Side-chain swaps in a minibinder against a CinA domain

The target was the CinA C-terminal domain-containing protein of a Flavobacteriales bacterium.

Target sequence: MISVNHFVDQNLLDMIERLHDTLINNAYSISIAESCTGGFLSSCFTSRSGSSAYFKGSMVVYSDEAKIAFLDIDEKDIKNHGVASKNIVELMAKNIQKKFNTHFGLATTGYVDGISKLHKDPKKEIENYAWISLATDKFVYSKRLVLVEDRLNNIAVVSLALLELLRKEII

Starting binder sequence: GYLEMIKVLLEEFEEIIENSEDLTDEEIQAKMLKAIREEEKEFNLNITSKQFQQLVVAINLFVVTMDIGKKYLKELIKEAAQ

Predicted structure:
Amino acid sequence: MISVNHFVDQNLLDMIERLHDTLINNAYSISIAESCTGGFLSSCFTSRSGSSAYFKGSMVVYSDEAKIAFLDIDEKDIKNHGVASKNIVELMAKNIQKKFNTHFGLATTGYVDGISKLHKDPKKEIENYAWISLATDKFVYSKRLVLVEDRLNNIAVVSLALLELLRKEII
Amino acid sequence: GYLEMIKVLLEEFEEIIENSEDLTDEEIQAKMLKAIREEEKEFNLNITSKQFQQLVVAINLFVVTMDIGKKYLKELIKEAAQ
């Protein structure tokens, strides 16, 4: 547990347990491209003994250069859409899926920093967000999340949200 | 108070999702943020930053699925009732 949001932490553990069993029982495989979550989501899976049956690998592609060099994302797409965008997170999910040849590719990118700049005043716009994506053999799903907590809590929220996308697909 | 506000928001967030077939995620989020602001005013409350942050987490979860969004708000209701 690395966040202070006990509901999010408890649901991450519960979700990982359910997904772990389902992924093994169905002989599914996953791969993960992490930017803003920094390896946290991958570690949730590897915390379970036996996860190698389905978790084939991940890449922390934290910089733009890493996304370009190792995840085959075109620099023009980053310039045109921004690195924290629907387009980029979907490319990350599809490209990690292809690179590891897995049933599912998962991806996170966004701005989890800056909680100190967030105002509780509901009239002010929320400045931080992240995109999550799930690639299957037929579809690519993505969602945008509005992030208002400290860095560790935001990472946990992003991770839980992406796990829920996967759960909806396979459970 | 805040407990009653969360209960109202649970119903409103559910209704927003149920009427969201033509809305983007951003439009759904905006409607839910507006609902938080309106109910804070209606209940004559000044919710804390922590309370606001928890409600925005609820928004994020509702956008993914109604099931996890409702589960989270129900836990907030339990917490507020203590």

All structures and binding effects reported here were predicted by computation, and none was measured.

(1) Following K50Y and V64S, the complex was predicted to be far less stable. Binder K50 had made no lasting contact, whereas V64, on helix 3, had rested against target A161, E164 and L165. The mutant could not be placed reliably. A small polar serine may suit that largely nonpolar patch poorly, but the swaps were not separated.

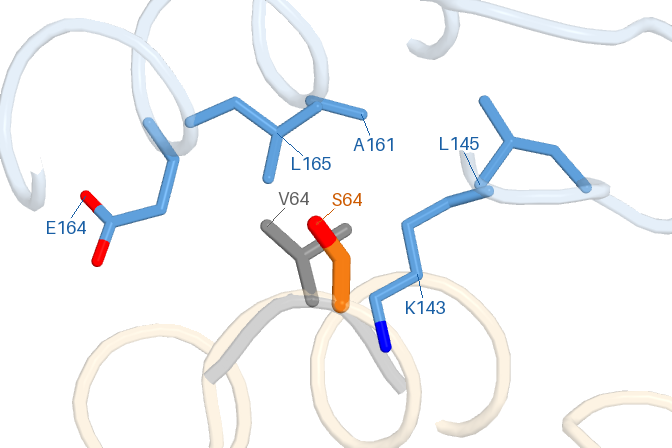
V64S, overlaid on the earlier pose, near target A161, E164 and L165, with the old side chain gray, the new one orange and target residues blue. Only one of the repeated predictions is pictured each time, with dashes for its possible hydrogen bonds; the text follows the consensus of the predictions, so the two can differ.

(2) Carrying D25E and R37K, both in helix 2, the binder was expected to attach much less firmly. The longer glutamate touched target K143 but lost the aspartate's salt bridge, and the lysine lost the arginine's packing and backbone hydrogen bond at target P122. Keeping the charges had not kept the contacts.

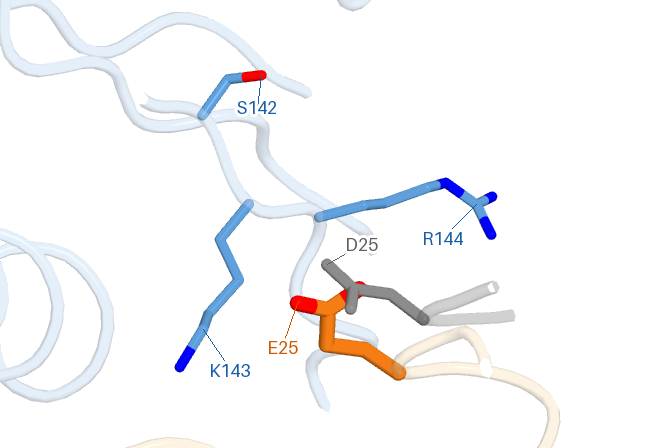
D25E beside target S142, K143 and R144.

(3) The computed effect of V56A on binding, judged against the best design so far, was a large reduction. This helix 3 valine had packed against target V146 and V148; alanine touched L118 and V148 instead. The binder shifted, losing hydrogen bonds from its Q29 and Q53 to the target backbone. The valine's branched bulk probably helped to seat the helix.

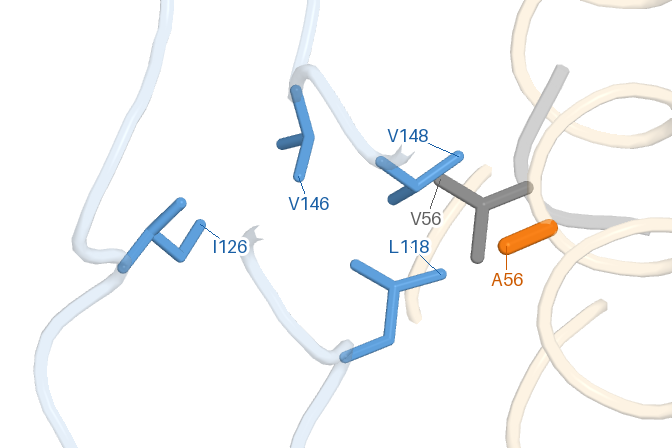
V56A among target L118, I126, V146 and V148.

(4) Per the model, N60F probably impaired recognition of the target severely. The helix 3 asparagine had lain against target L145 and V146 and hydrogen-bonded to the V146 backbone. Phenylalanine cannot make that bond and may have been too large, although the mutant gave no dependable pose to inspect.

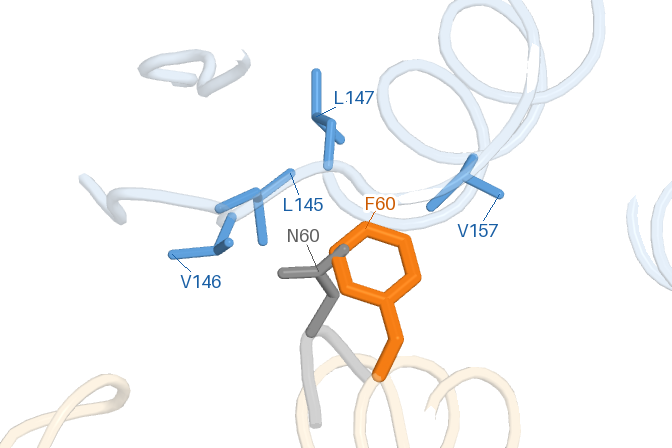
N60F near target L145, V146, L147 and V157.

(5) The binder was next modified through L61F, and its predicted affinity rose. The helix 3 leucine had touched only target L160, while the ring also reached F7, V8 and V157, apparently filling a hydrophobic hollow more completely. Binder D67 also gained a salt bridge to target R167. This mutant became the best design so far.

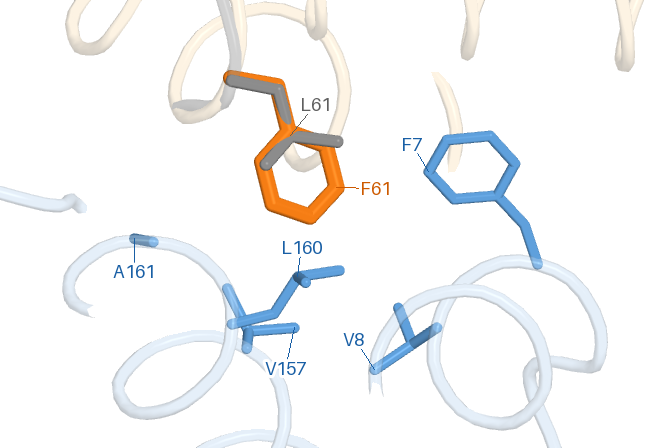
L61F among target F7, V8, V157, L160 and A161.

(6) Following Q53L and I68M, the modelled complex was much less stable. Leucine, on helix 3, still touched target V148 but could not make the glutamine's hydrogen bond to its backbone. Methionine, on helix 4, kept target L160 and E164 but lost F7. The binder moved, and either swap could have been responsible.

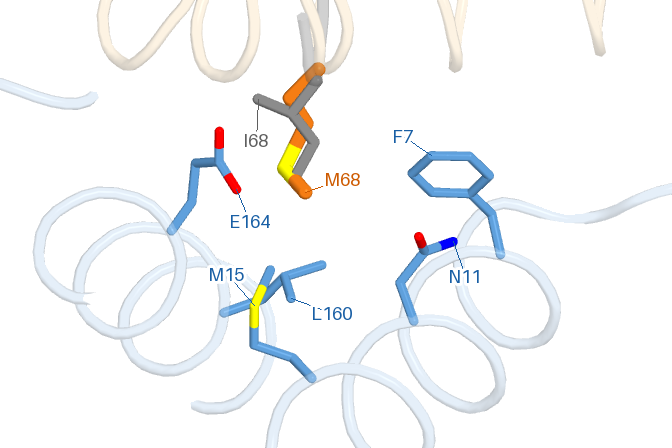
I68M near target F7, N11, M15, L160 and E164.

(7) Carrying E26R and V64K, the binder was predicted to hold the target far less firmly. The first swap reversed a charge that had paired with target R144, and the second put a long, charged chain where valine had met target A161 and E164. Repulsion and crowding were both plausible, but no trustworthy pose emerged.

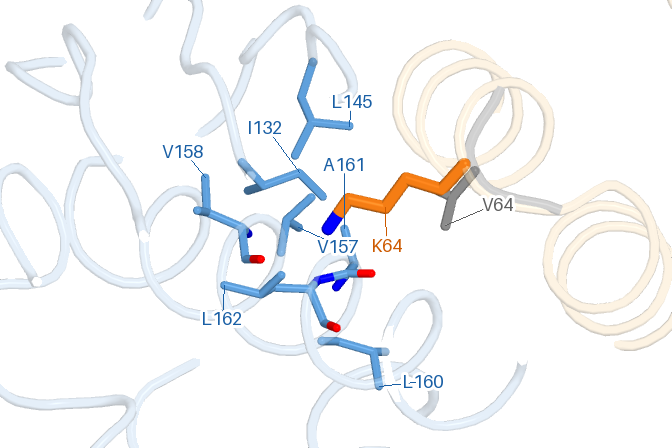
V64K, overlaid on the earlier pose, near target L145, V157, L160 and A161.

(8) The effect of F61Y and K71E on predicted binding was a steep decline. Tyrosine kept target F7 and L160 but lost V8 and V157, perhaps because its hydroxyl was unwelcome among nonpolar groups. On helix 4, glutamate still touched target F7 but lacked the lysine's hydrogen bond to target N11.

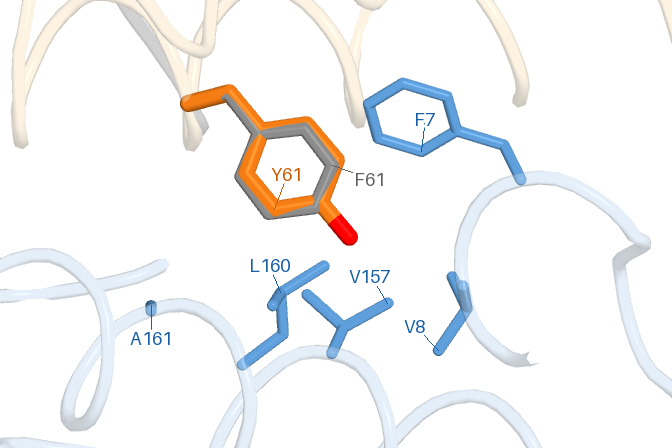
F61Y among target F7, V8, V157, L160 and A161.

(9) According to the model, V57I probably weakened recognition. Both side chains at this helix 3 position touched target E149, but binder F61 lost contact with target V157. The added bulk may have disturbed the neighbouring ring, though the contacts offered only a weak explanation.

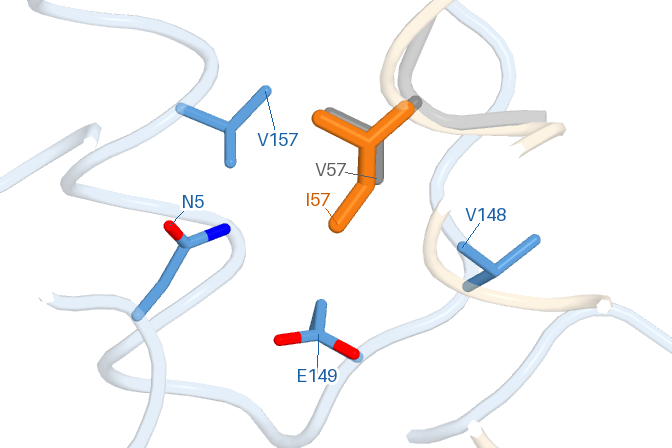
V57I near target N5, V148, E149 and V157.

(10) When the binder was modified through K71E alone, its computed affinity held roughly steady, and the swap was not kept. Contact with target F7 survived, and the hydrogen bond to target N11 appeared dispensable. This pointed to F61Y as the main cause of the decline in mutant 8.

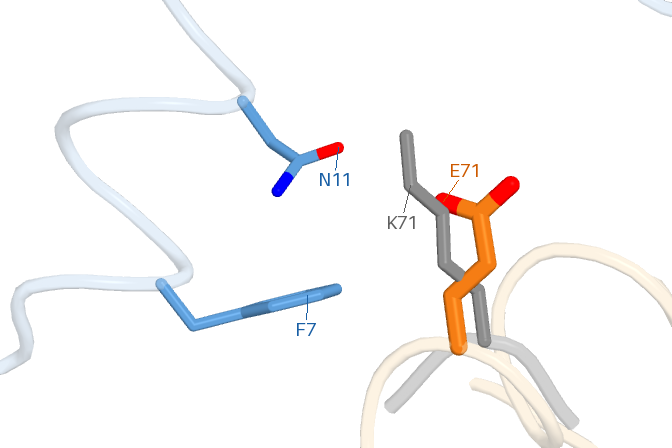
K71E beside target F7 and N11.

(11) Following I68K, the complex was predicted to be about as stable as before. Lysine gave up isoleucine's packing on target F7 and L160, kept E164 and hydrogen-bonded to N11. Binder F61 lost much of its packing, while binder V57 gained target V157, and V63 and V64 gained target K143. These changes may have cancelled out, and isoleucine was retained.

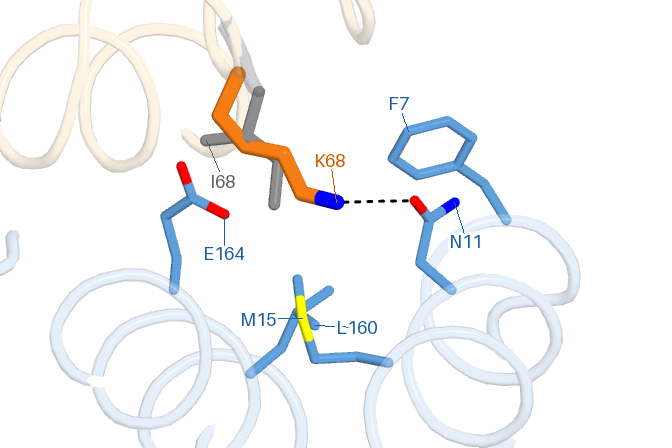
I68K near target F7, N11, M15, L160 and E164.

(12) Carrying F52Y, the binder was expected to attach with similar firmness. The helix 3 ring exchanged contact with target L118 for contact with P122, suggesting that this site had room for a hydroxyl. The best design so far kept its phenylalanine.

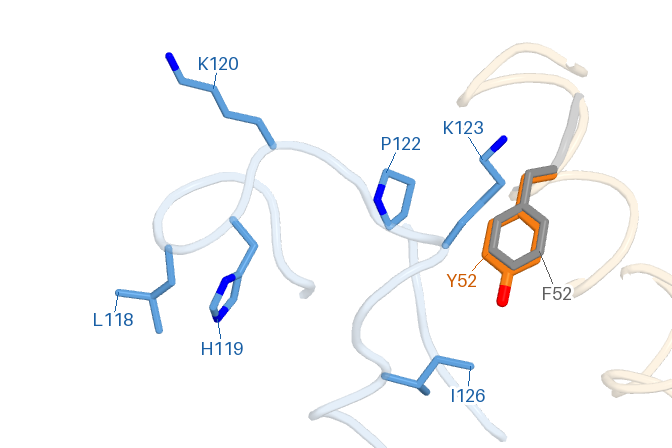
F52Y near target L118, P122, K123 and I126.

(13) The modelled effect of V57Y and T65E on binding was a reduction. Tyrosine left target E149 for F7, V8 and V157, while binder F61 lost V8 and V157, as if the rings competed for space. In the loop after helix 3, glutamate formed a salt bridge with target K168 but gave up threonine's hydrogen bond to target E164. Neither swap was tested alone.

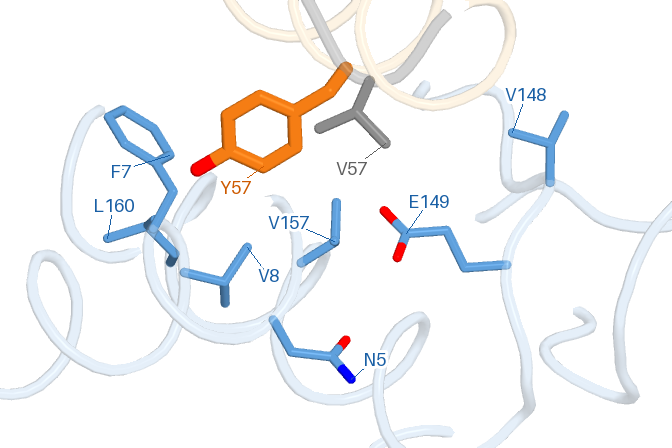
V57Y near target F7, V8, E149, V157 and L160.

(14) Per the model, E26Q and I68F probably enhanced recognition. Glutamine still lay against target R144, without the salt bridge. Phenylalanine retained isoleucine's contacts with target F7, L160 and E164 and extended to N11 and M15. That broader coverage of the target's helices was a plausible source of the gain, although it was not isolated. Both swaps were carried forward.

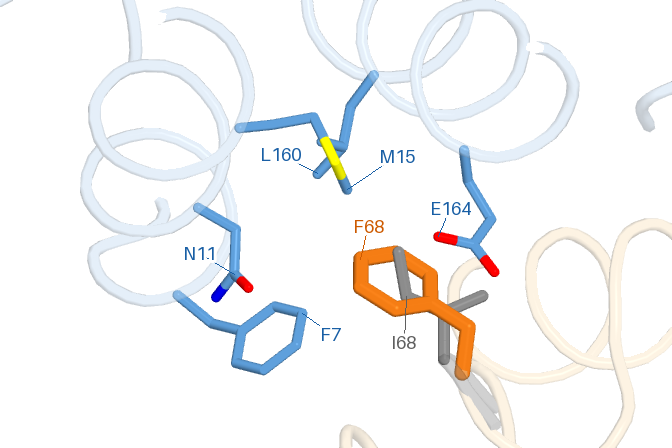
I68F among target F7, N11, M15, L160 and E164.

(15) With the binder modified through R37V and N60A, predicted affinity fell. Binder R37 had by now only grazed target P122, and valine met target K120 instead. Alanine scarcely reached target L145 and V146 and lost asparagine's hydrogen bond to the V146 backbone. Together with N60F, this suggested that the bond mattered, though R37V may have contributed.

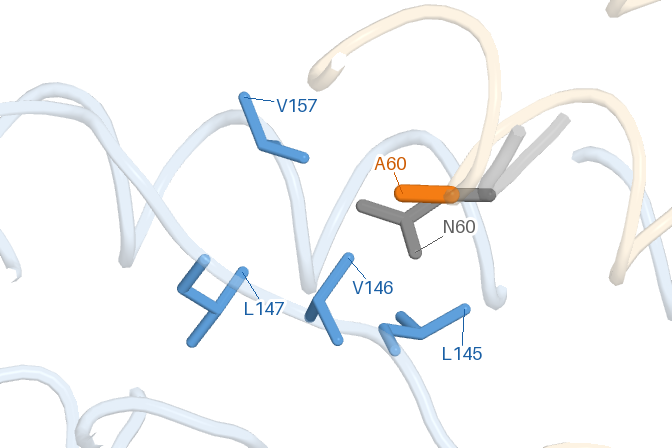
N60A near target L145, V146, L147 and V157.

(16) Following Q53M and V56E, the computed complex was far less stable. Methionine kept glutamine's packing on target V148 and E149 but lost the hydrogen bond to the V148 backbone. Glutamate lost valine's contact with target V146 and put a charge beside nonpolar V148. Either change could have accounted for the result.

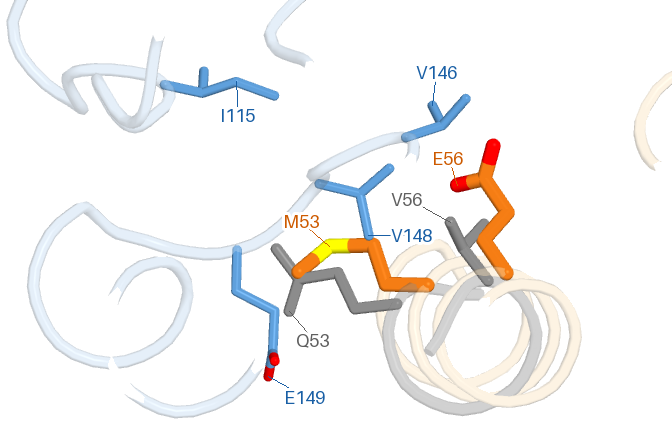
Q53M and V56E near target I115, V146, V148 and E149.

(17) Carrying Q29N and R37A, the binder was predicted to attach more firmly. The shorter amide on helix 2 preserved glutamine's hydrogen bonds to target R144 and its packing on V146, while alanine dropped a marginal contact with target P122. Binder D25 moved from target K143 to W131 and R144, and binder E40 gained a salt bridge with target K123. Helix 2 may have settled more favorably, but neither swap could be credited alone. Both were kept.

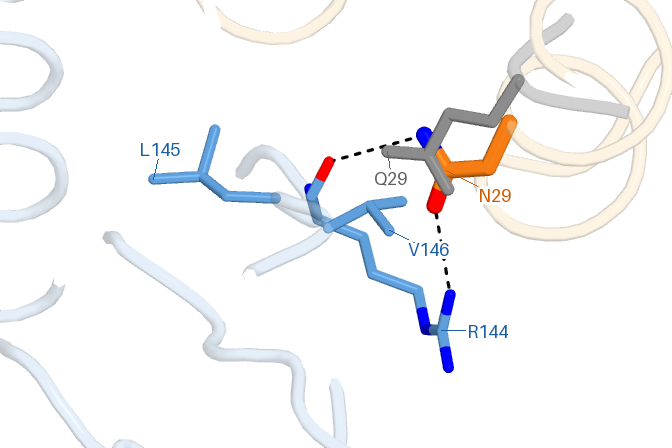
Q29N beside target R144, L145 and V146.

Mutant 17 was the best design overall, combining E26Q, Q29N, R37A, L61F and I68F. It was predicted to bind far better than the starting design, with a confidently modelled interface.

Final binder sequence: GYLEMIKVLLEEFEEIIENSEDLTDQEINAKMLKAIAEEEKEFNLNITSKQFQQLVVAINFFVVTMDFGKKYLKELIKEAAQ

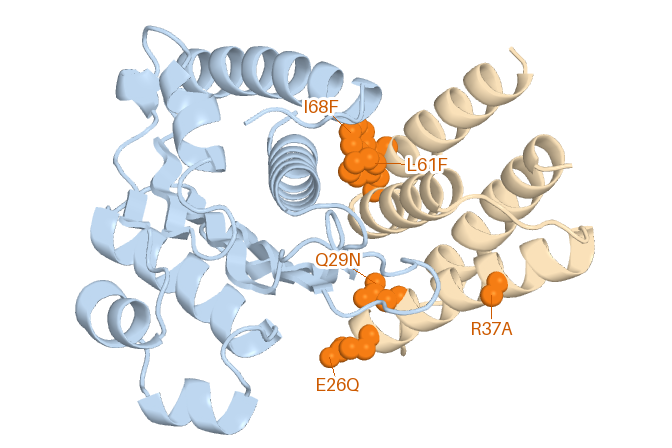
The final complex, with the target pale blue, the binder pale orange and side chains that differ from the start as orange spheres.

The predictions favored a binder that engaged two features of this target. Along the strand and loop from target K143 to V148, they favored amides that hydrogen-bonded to the backbone: binder N29 to R144, N60 to V146 and Q53 to V148, with V56 packed alongside. On the target's helices they favored hydrophobic coverage, with binder F61 against F7, V8 and L160, F68 spanning F7, N11, M15, L160 and E164, and a compact V64 against A161, E164 and L165.

Among single swaps, the predictions argued against shrinking binder V56, enlarging V57 or putting a ring at position 60, and a hydroxyl on F61 was disfavored by inference. Paired swaps gave weaker warnings against removing the amide at binder position 53 or making position 64 polar or charged. Binder positions 52 and 71 tolerated the changes tried, position 68 accepted lysine, and neither the salt bridge from E26 nor the arginine at position 37 was needed for the best predicted binding.